# Minibinder design against a dihydropyrimidine dehydrogenase [NADP(+)]-like protein

Target sequence: MGIPQIRNPELPPANEMPEIYHAPIALIGCGPASISCGSFLARLGYDNITIFEKQMWIGGLSTAEIPQFRLPYEVVKFEIDLMKDLGVKVICEKGLGVDGMTLTSLKEEGFKAVFIGI

Starting binder: QSEAALLLFLNAKPAALILEDALDKADDNSLVVLYPDYDDEDGDIRVKVEITDDDGNTTTEEETISQ

This is the structural model for those sequences.
């Protein structure tokens, strides 16, 4: 399994990391790609990672969010909980095309990277 | 799309490392955008990397992750 469970213990404390590790990073959609990408980035020391999810919540897996036949809910929930323990933030009811959010507006807010996980 | 996402879920490293490399190369005022995709021909994951500078000029590269 490629998703680490903890931040790399050989890394310096967050306040001693190069500034780029504090850069805001946006992950669009709380699907498998964003979960794995966000978790790995957090293990590498990036501490300013936010997933934007259009749905009202991430724990309510209806058939519309992550089809059960592709990835069972229990697996996804477990991985999301690990991701949050690594410091990745999730904001629901946000995403590209919601309330005027665009790649341009994210750049203007200070985001340095956007991962399209949808 | 969803297939690339599943492969990345199982192998978390490649997209994150491509993002990290792109951030290292980009100017301070640039935005890096990653679009992961799946190439089922060889099981490779293709990632489009789009870098947009302050003037709105966009350059695009593709990276391939071999499993």
């Amino acid at each position: 399994m490629g998703i680490p469970q903890i931040r790399n213990p050989e890394l310096p404390p967050a306040n001693e990391m190069p500034e780029i590790y504090h850069a805001p990073i946006a992950l669009i959609g709380c699907g498998p790609a964003s979960i794995s990408c966000g978790s790995f980035l957090a293990r590498l020391g990036y501490d300013n990672i936010t997933i934007f999810e259009k749905q009202m919540w991430i724990g309510g897996l209806s058939t519309a969010e992550i089809p059960q036949f592709r990835l069972p809910y229990e697996v996804v929930k477990f991985e999301i909980d690990l991701m949050k323990d690594l410091g990745v933030k999730v904001i629901c009811e946000k995403g590209l095309g919601v309330d005027g959010m665009t790649l341009t507006s994210l750049k203007e807010e200070g985001f340095k990277a956007v991962f399209i996980g949808i | 799309q969803s297939e690339a996402a599943l492969l990345l879920f199982l192998n978390a490293k490649p997209a994150a490392l491509i993002l990290e490399d792109a951030l290292d190369k980009a100017d301070d005022n640039s935005l890096v955008v990653l679009y992961p995709d799946y190439d089922d021909e060889d099981g490779d994951i293709r990632v489009k990397v789009e870098i947009t500078d302050d003037d709105g000029n966009t350059t695009t590269e593709e990276e391939t992750i071999s499993q």

All structures and effects described here were predicted by computation, not measured in experiments.

## The edge strand and its flanking helices

Round 1, S2L+D28Y+V33S, was predicted to be severely damaging. The variant could not be placed reliably on the target, so its contacts were unknown. In the baseline, binder Val33 lay on the edge strand against target Leu103, Val114 and Ile116, a hydrophobic patch that probably suited serine poorly. The other substitutions may also have contributed.

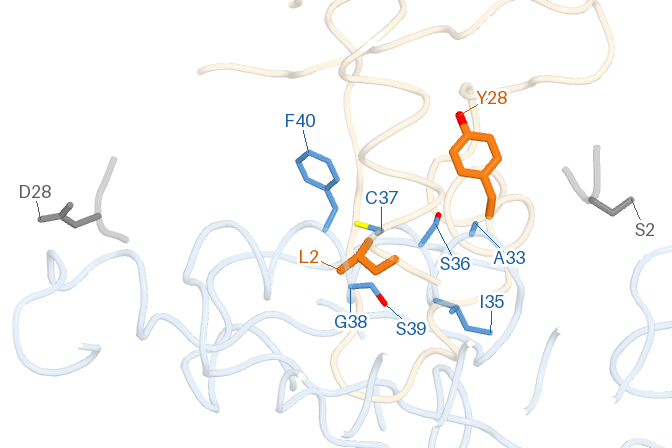
S2L and D28Y, with the variant laid onto the baseline pose near target Ala33, Ser36 and Phe40 (old side chains gray, new ones orange, target residues blue). Here and below, any dashes link polar atoms that lie close in one sampled model; only those that persist from model to model count as bonds in the text.

In round 2, A12I+Y35L+D54Y ranked far worse. Binder Ile12 traded target Phe40 for Cys37 and Phe115, while Leu35 stayed against target Ile116. Tyr54 only grazed target Lys107, with which Asp54 had formed a salt bridge. Losing that charge pair was one plausible cost.

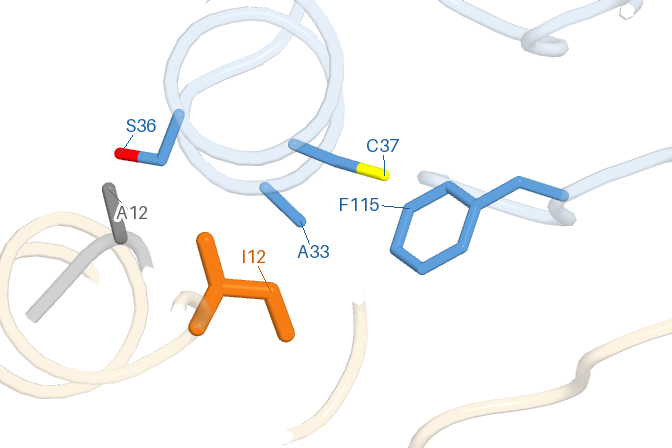
A12I near target Ser36, Cys37 and Phe115, with the old binder laid onto the new pose.

With F9Y+L19E+L34Y in round 3, predicted affinity fell sharply, and no dependable binding mode emerged. Binder Leu19, in the second helix, had rested against target Leu41 and Ala113. Glutamate there would have put a charge among nonpolar groups, a likely but unisolated penalty.

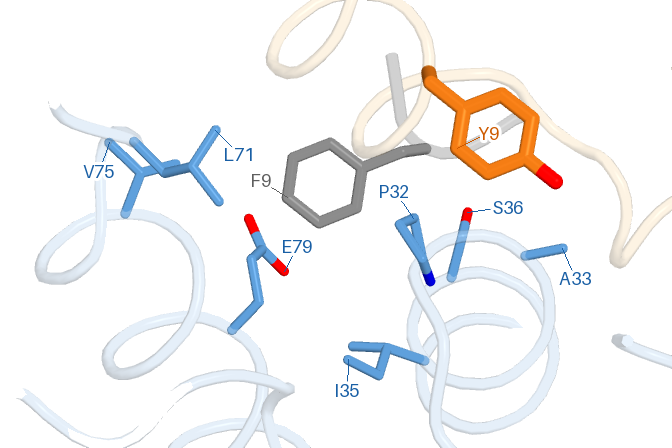
F9Y near target Pro32, Leu71 and Glu79.

## The first helix

Round 4's S2Y+E3Y+L6M was predicted to be tolerated, with essentially no change in rank. Binder Tyr2 and Met6 merely brushed target Ile66 and Leu71, respectively. Replacing Glu3 removed a salt bridge to target Arg70, which suggested that this pairing mattered little. The baseline was kept.

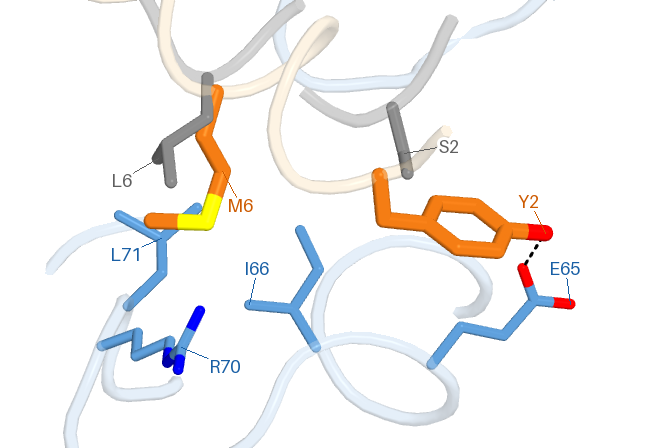
S2Y and L6M near target Ile66, Arg70 and Leu71.

F9Y+L19Y+P36Q ranked worse in round 5. Binder Tyr9 hydrogen-bonded to target Glu79 but gave up the nonpolar contacts of Phe9 with Ile3, Pro32 and Leu71. Gln36 formed backbone hydrogen bonds with target Ile116 and Ile118. Tyr19 reached target Ile25, while binder Leu23 and Leu31 lost touch with Ala113, perhaps displaced by the larger ring.

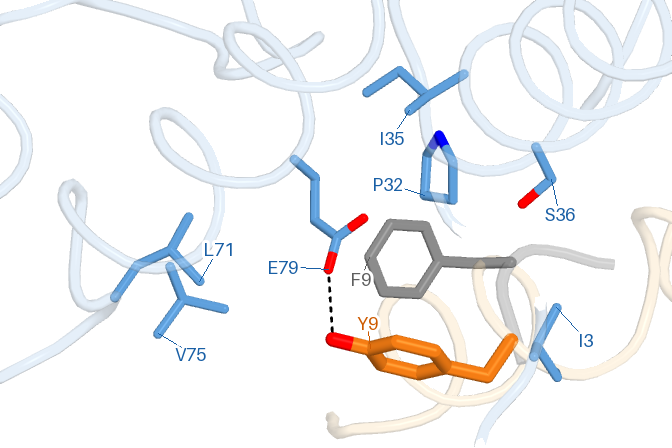
F9Y with target Ile3, Pro32, Leu71 and Glu79.

## The second helix and the adjoining strand

Round 6 introduced L10F+E20P+N29L, and predicted affinity dropped steeply. The model gave no trustworthy complex. Binder Glu20 had hydrogen-bonded to target Tyr46 from within the second helix. Proline cannot donate a backbone hydrogen bond and may have distorted that helix.

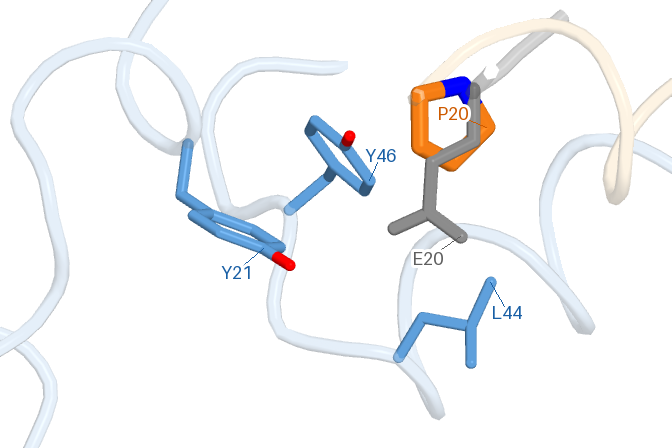
E20P near target Tyr21, Leu44 and Tyr46.

F9I+K13T+L31P, in round 7, was predicted to be highly damaging, and its placement was likewise uncertain. Binder Leu31 had nestled among target Leu103, Lys107 and Lys112 through Val114. Proline there probably both reduced this coverage and disturbed the strand pairing that began at binder Val32.

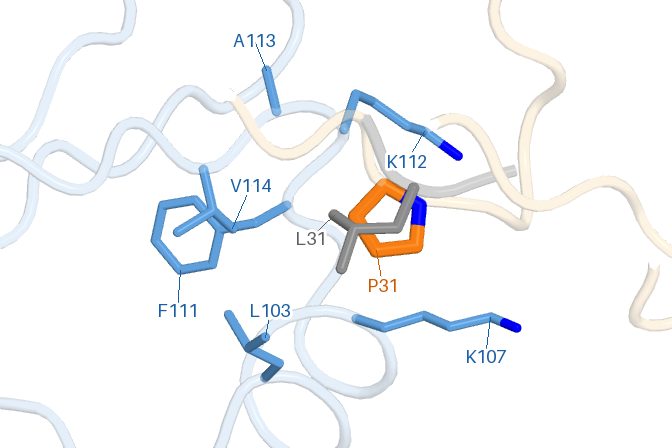
L31P near target Leu103, Lys107, Lys112 and Val114.

In round 8, L10M+E20V+L34W ranked worse. Binder position 10 still made no stable contact, and Val20 touched target Tyr46 without the former hydrogen bond. Trp34 retained the backbone pairing and added contact with target Val114, but binder Leu23, Leu31 and Val33 each lost a contact with the target strand. Tryptophan may have been too bulky for close strand packing.

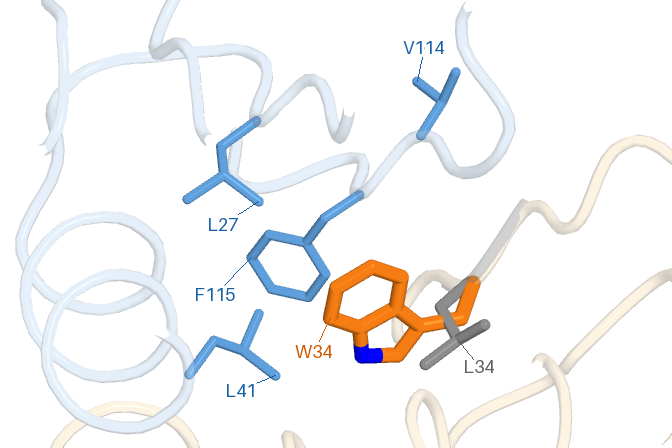
L34W among target Leu27, Leu41, Val114 and Phe115.

Predicted affinity held steady with E3K+K13R+E20D in round 9, so the baseline stayed. Binder Lys3 lost the salt bridge to target Arg70, again without evident cost. Arg13 leaned on target Phe40 as lysine had. The shorter Asp20 preserved the hydrogen bond to target Tyr46 and also met Leu44.

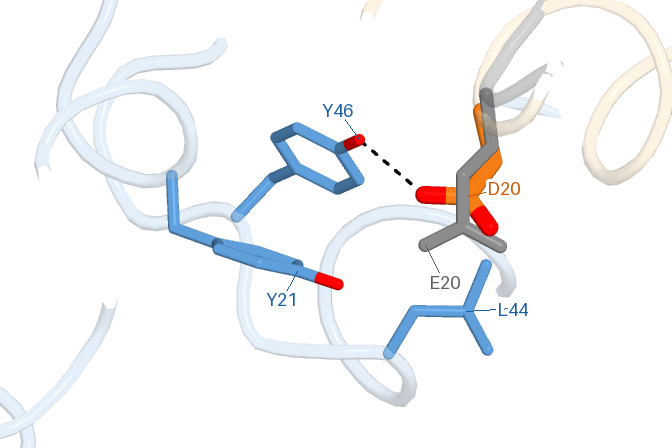
E20D beside target Tyr21, Leu44 and Tyr46.

Round 10, A12Y+L23Q+D28E, was predicted to be damaging. Binder Tyr12 only skimmed target Ser36 and Cys37, suggesting that a rigid ring fitted this loop site poorly. The polar Gln23 kept contact with target Ala113 but lost Lys112. Glu28 retained the hydrogen bond to Lys112, a backbone interaction.

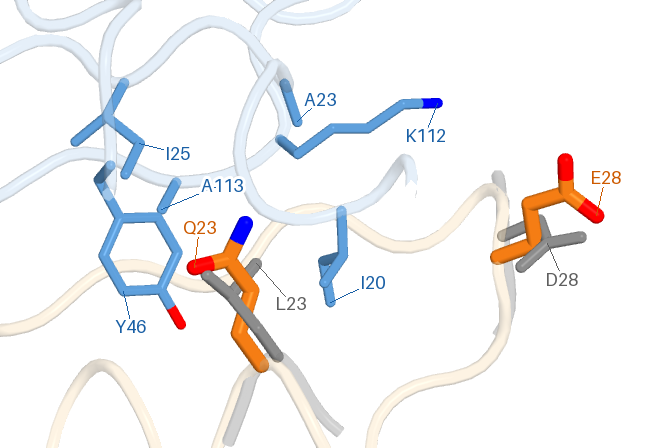
L23Q and D28E near target Ile20, Lys112 and Ala113.

## The surface around target Pro32 and Phe40

F9L+K13R+L23I ranked about level with the baseline in round 11 and was not adopted. Binder Leu9 kept only target Pro32 from the partners of Phe9, and Arg13 came near the like-charged target Arg43. Ile23 added target Ile20, while binder Asp27 and Ser30 gained backbone hydrogen bonds to Lys112. Gains and losses may have cancelled.

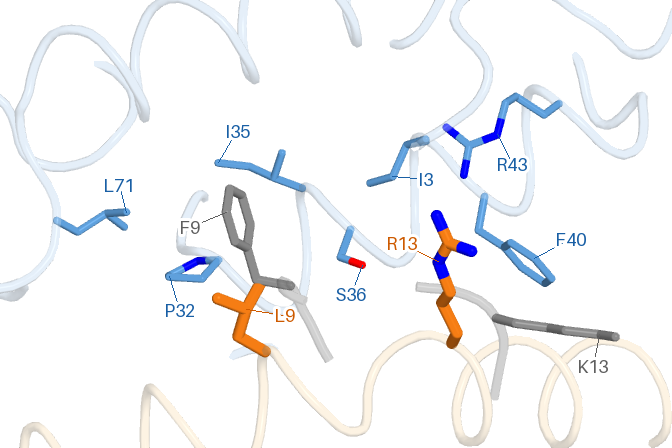
F9L and K13R near target Pro32, Phe40 and Arg43.

Round 12's E3V+F9Q+K13L was predicted to be tolerated and left the baseline unchanged. Binder Val3 had no lasting contact, and Gln9 touched only target Ser36, so the Phe9 ring appeared dispensable. Leu13 still lay against target Phe40, suggesting that this site used an aliphatic chain more than a charge.

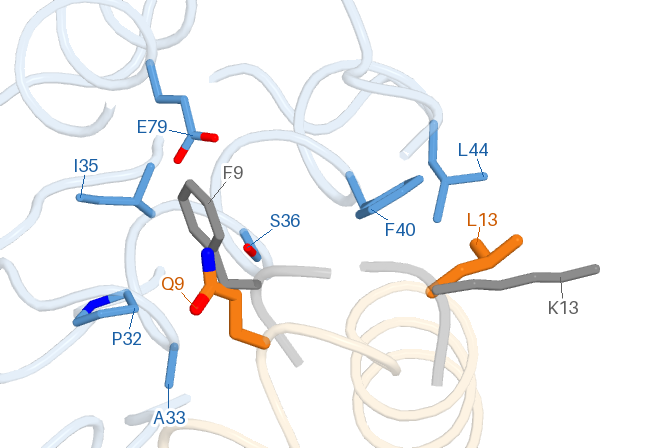
F9Q and K13L near target Pro32, Ser36 and Phe40.

## Strand pairing and the surrounding side chains

With L8F+L34M+P36A in round 13, predicted affinity rose, and the variant became the baseline. Binder Leu8 had touched target Ala33, whereas Phe8 also covered Pro32 and made a backbone hydrogen bond to Ser36. Met34 kept the contacts of Leu34. Ala36, which has the backbone NH that proline lacks, hydrogen-bonded with target Ile116 and Ile118, extending the strand pairing. Gln36 had done the same in a variant that ranked worse, so those bonds alone did not ensure a gain.

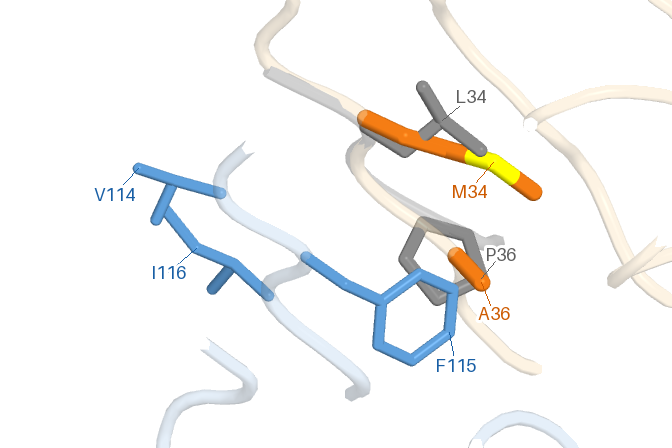
L34M and P36A along target Val114, Phe115 and Ile116.

In round 14, Q1D+K13R+L23I ranked about the same as this baseline and was not carried forward. Binder Asp1 stayed peripheral, Arg13 remained on target Phe40, and Ile23 lacked the contact that Leu23 now made with target Tyr46. The extra backbone bonds to target Lys112 reappeared, but binder Phe8 lost its bond to Ser36, a possible offset.

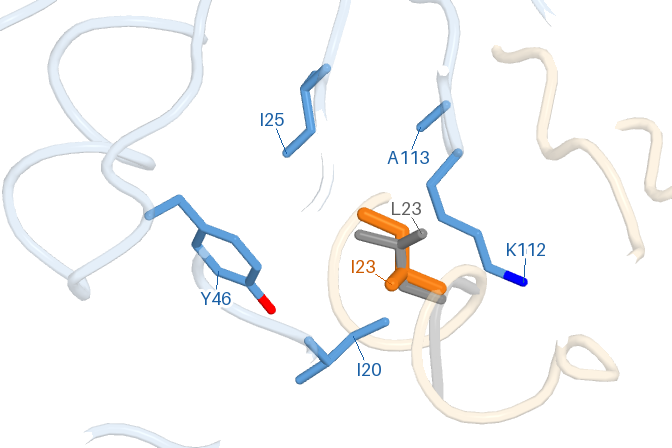
L23I among target Ile20, Tyr46, Lys112 and Ala113.

Predicted affinity fell with F8N+E20A+N29K in round 15. Binder Asn8 held none of the contacts of Phe8, and Ala20 could not replace the hydrogen bonds from Glu20 to target Tyr21 and Tyr46. Lys29 kept its backbone bond to target Lys107, making the other substitutions the likelier causes.

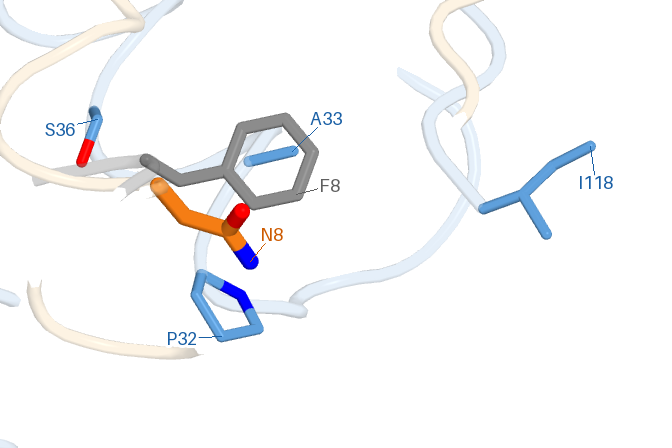
F8N near target Pro32, Ala33 and Ser36.

Round 16, A12M+E20S+D37E, was predicted to be advantageous and became the baseline. Binder Ala12 had by then touched only target Ser36. Met12 also reached Ala33, Cys37 and Phe115 and made a backbone hydrogen bond to Ser36. Its flexible, unbranched chain may have fitted better than isoleucine or tyrosine, though none was tested alone. Ser20 kept the hydrogen bond to target Tyr46, and Glu37 stayed against target Ile118.

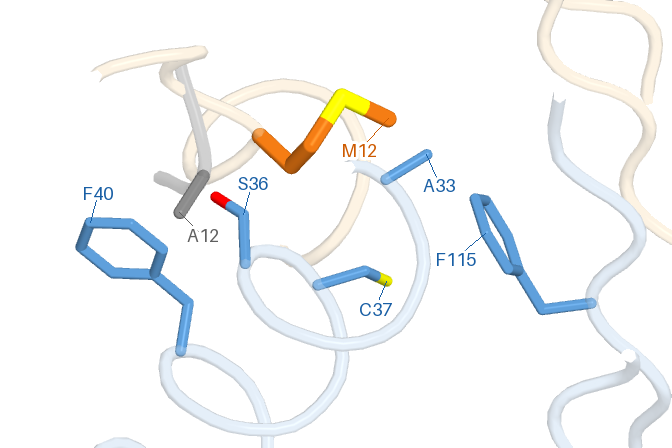
A12M among target Ala33, Ser36, Cys37 and Phe115.

## The complete interface

The best design combined L8F+L34M+P36A with A12M+E20S+D37E. It ranked far better than the starting binder, and its interface was predicted with confidence.

Final binder: QSEAALLFFLNMKPAALILSDALDKADDNSLVVMYAEYDDEDGDIRVKVEITDDDGNTTTEEETISQ

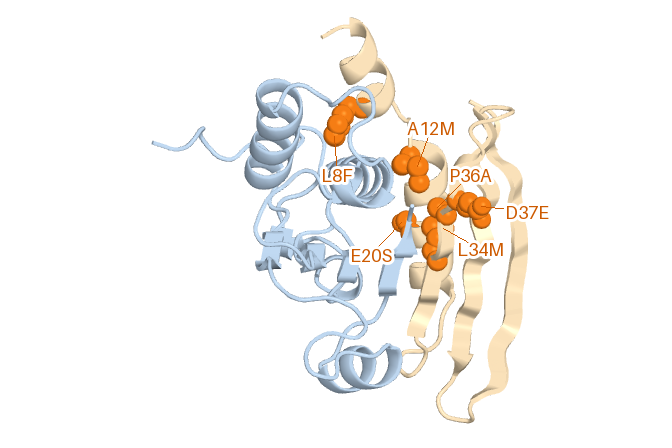
The final complex, with the target pale blue, the binder pale orange and side chains that differ from the start as orange spheres.

## What the target wants from a binder

The predictions favored a binder strand paired with the target backbone from Lys112 to Ile118, through binder positions 32, 34 and 36. Hydrophobic side chains suited positions 31 and 33, with leucine or methionine at 34 and alanine at 36. Asp54 supplied a salt bridge to target Lys107.

Beside the strand, the predictions favored Phe8 against target Pro32 and Leu71, and Met12 reaching between the target's Ala33–Cys37 helix and Phe115. Binder Leu19 and leucine or isoleucine at 23 covered further nonpolar surface. Position 20 suited a hydrogen-bonding partner for target Tyr46, such as serine, aspartate or glutamate. Positions 3, 9 and 13 accepted varied chemistry.

The features to avoid, judging from variants that ranked worse, were proline at 20 or 31, polar replacements at 8, 19, 23 or 33, large rings at 12, 19 or 34, and loss of the charge at 54. Because substitutions were always made together, these individual preferences remained inferences.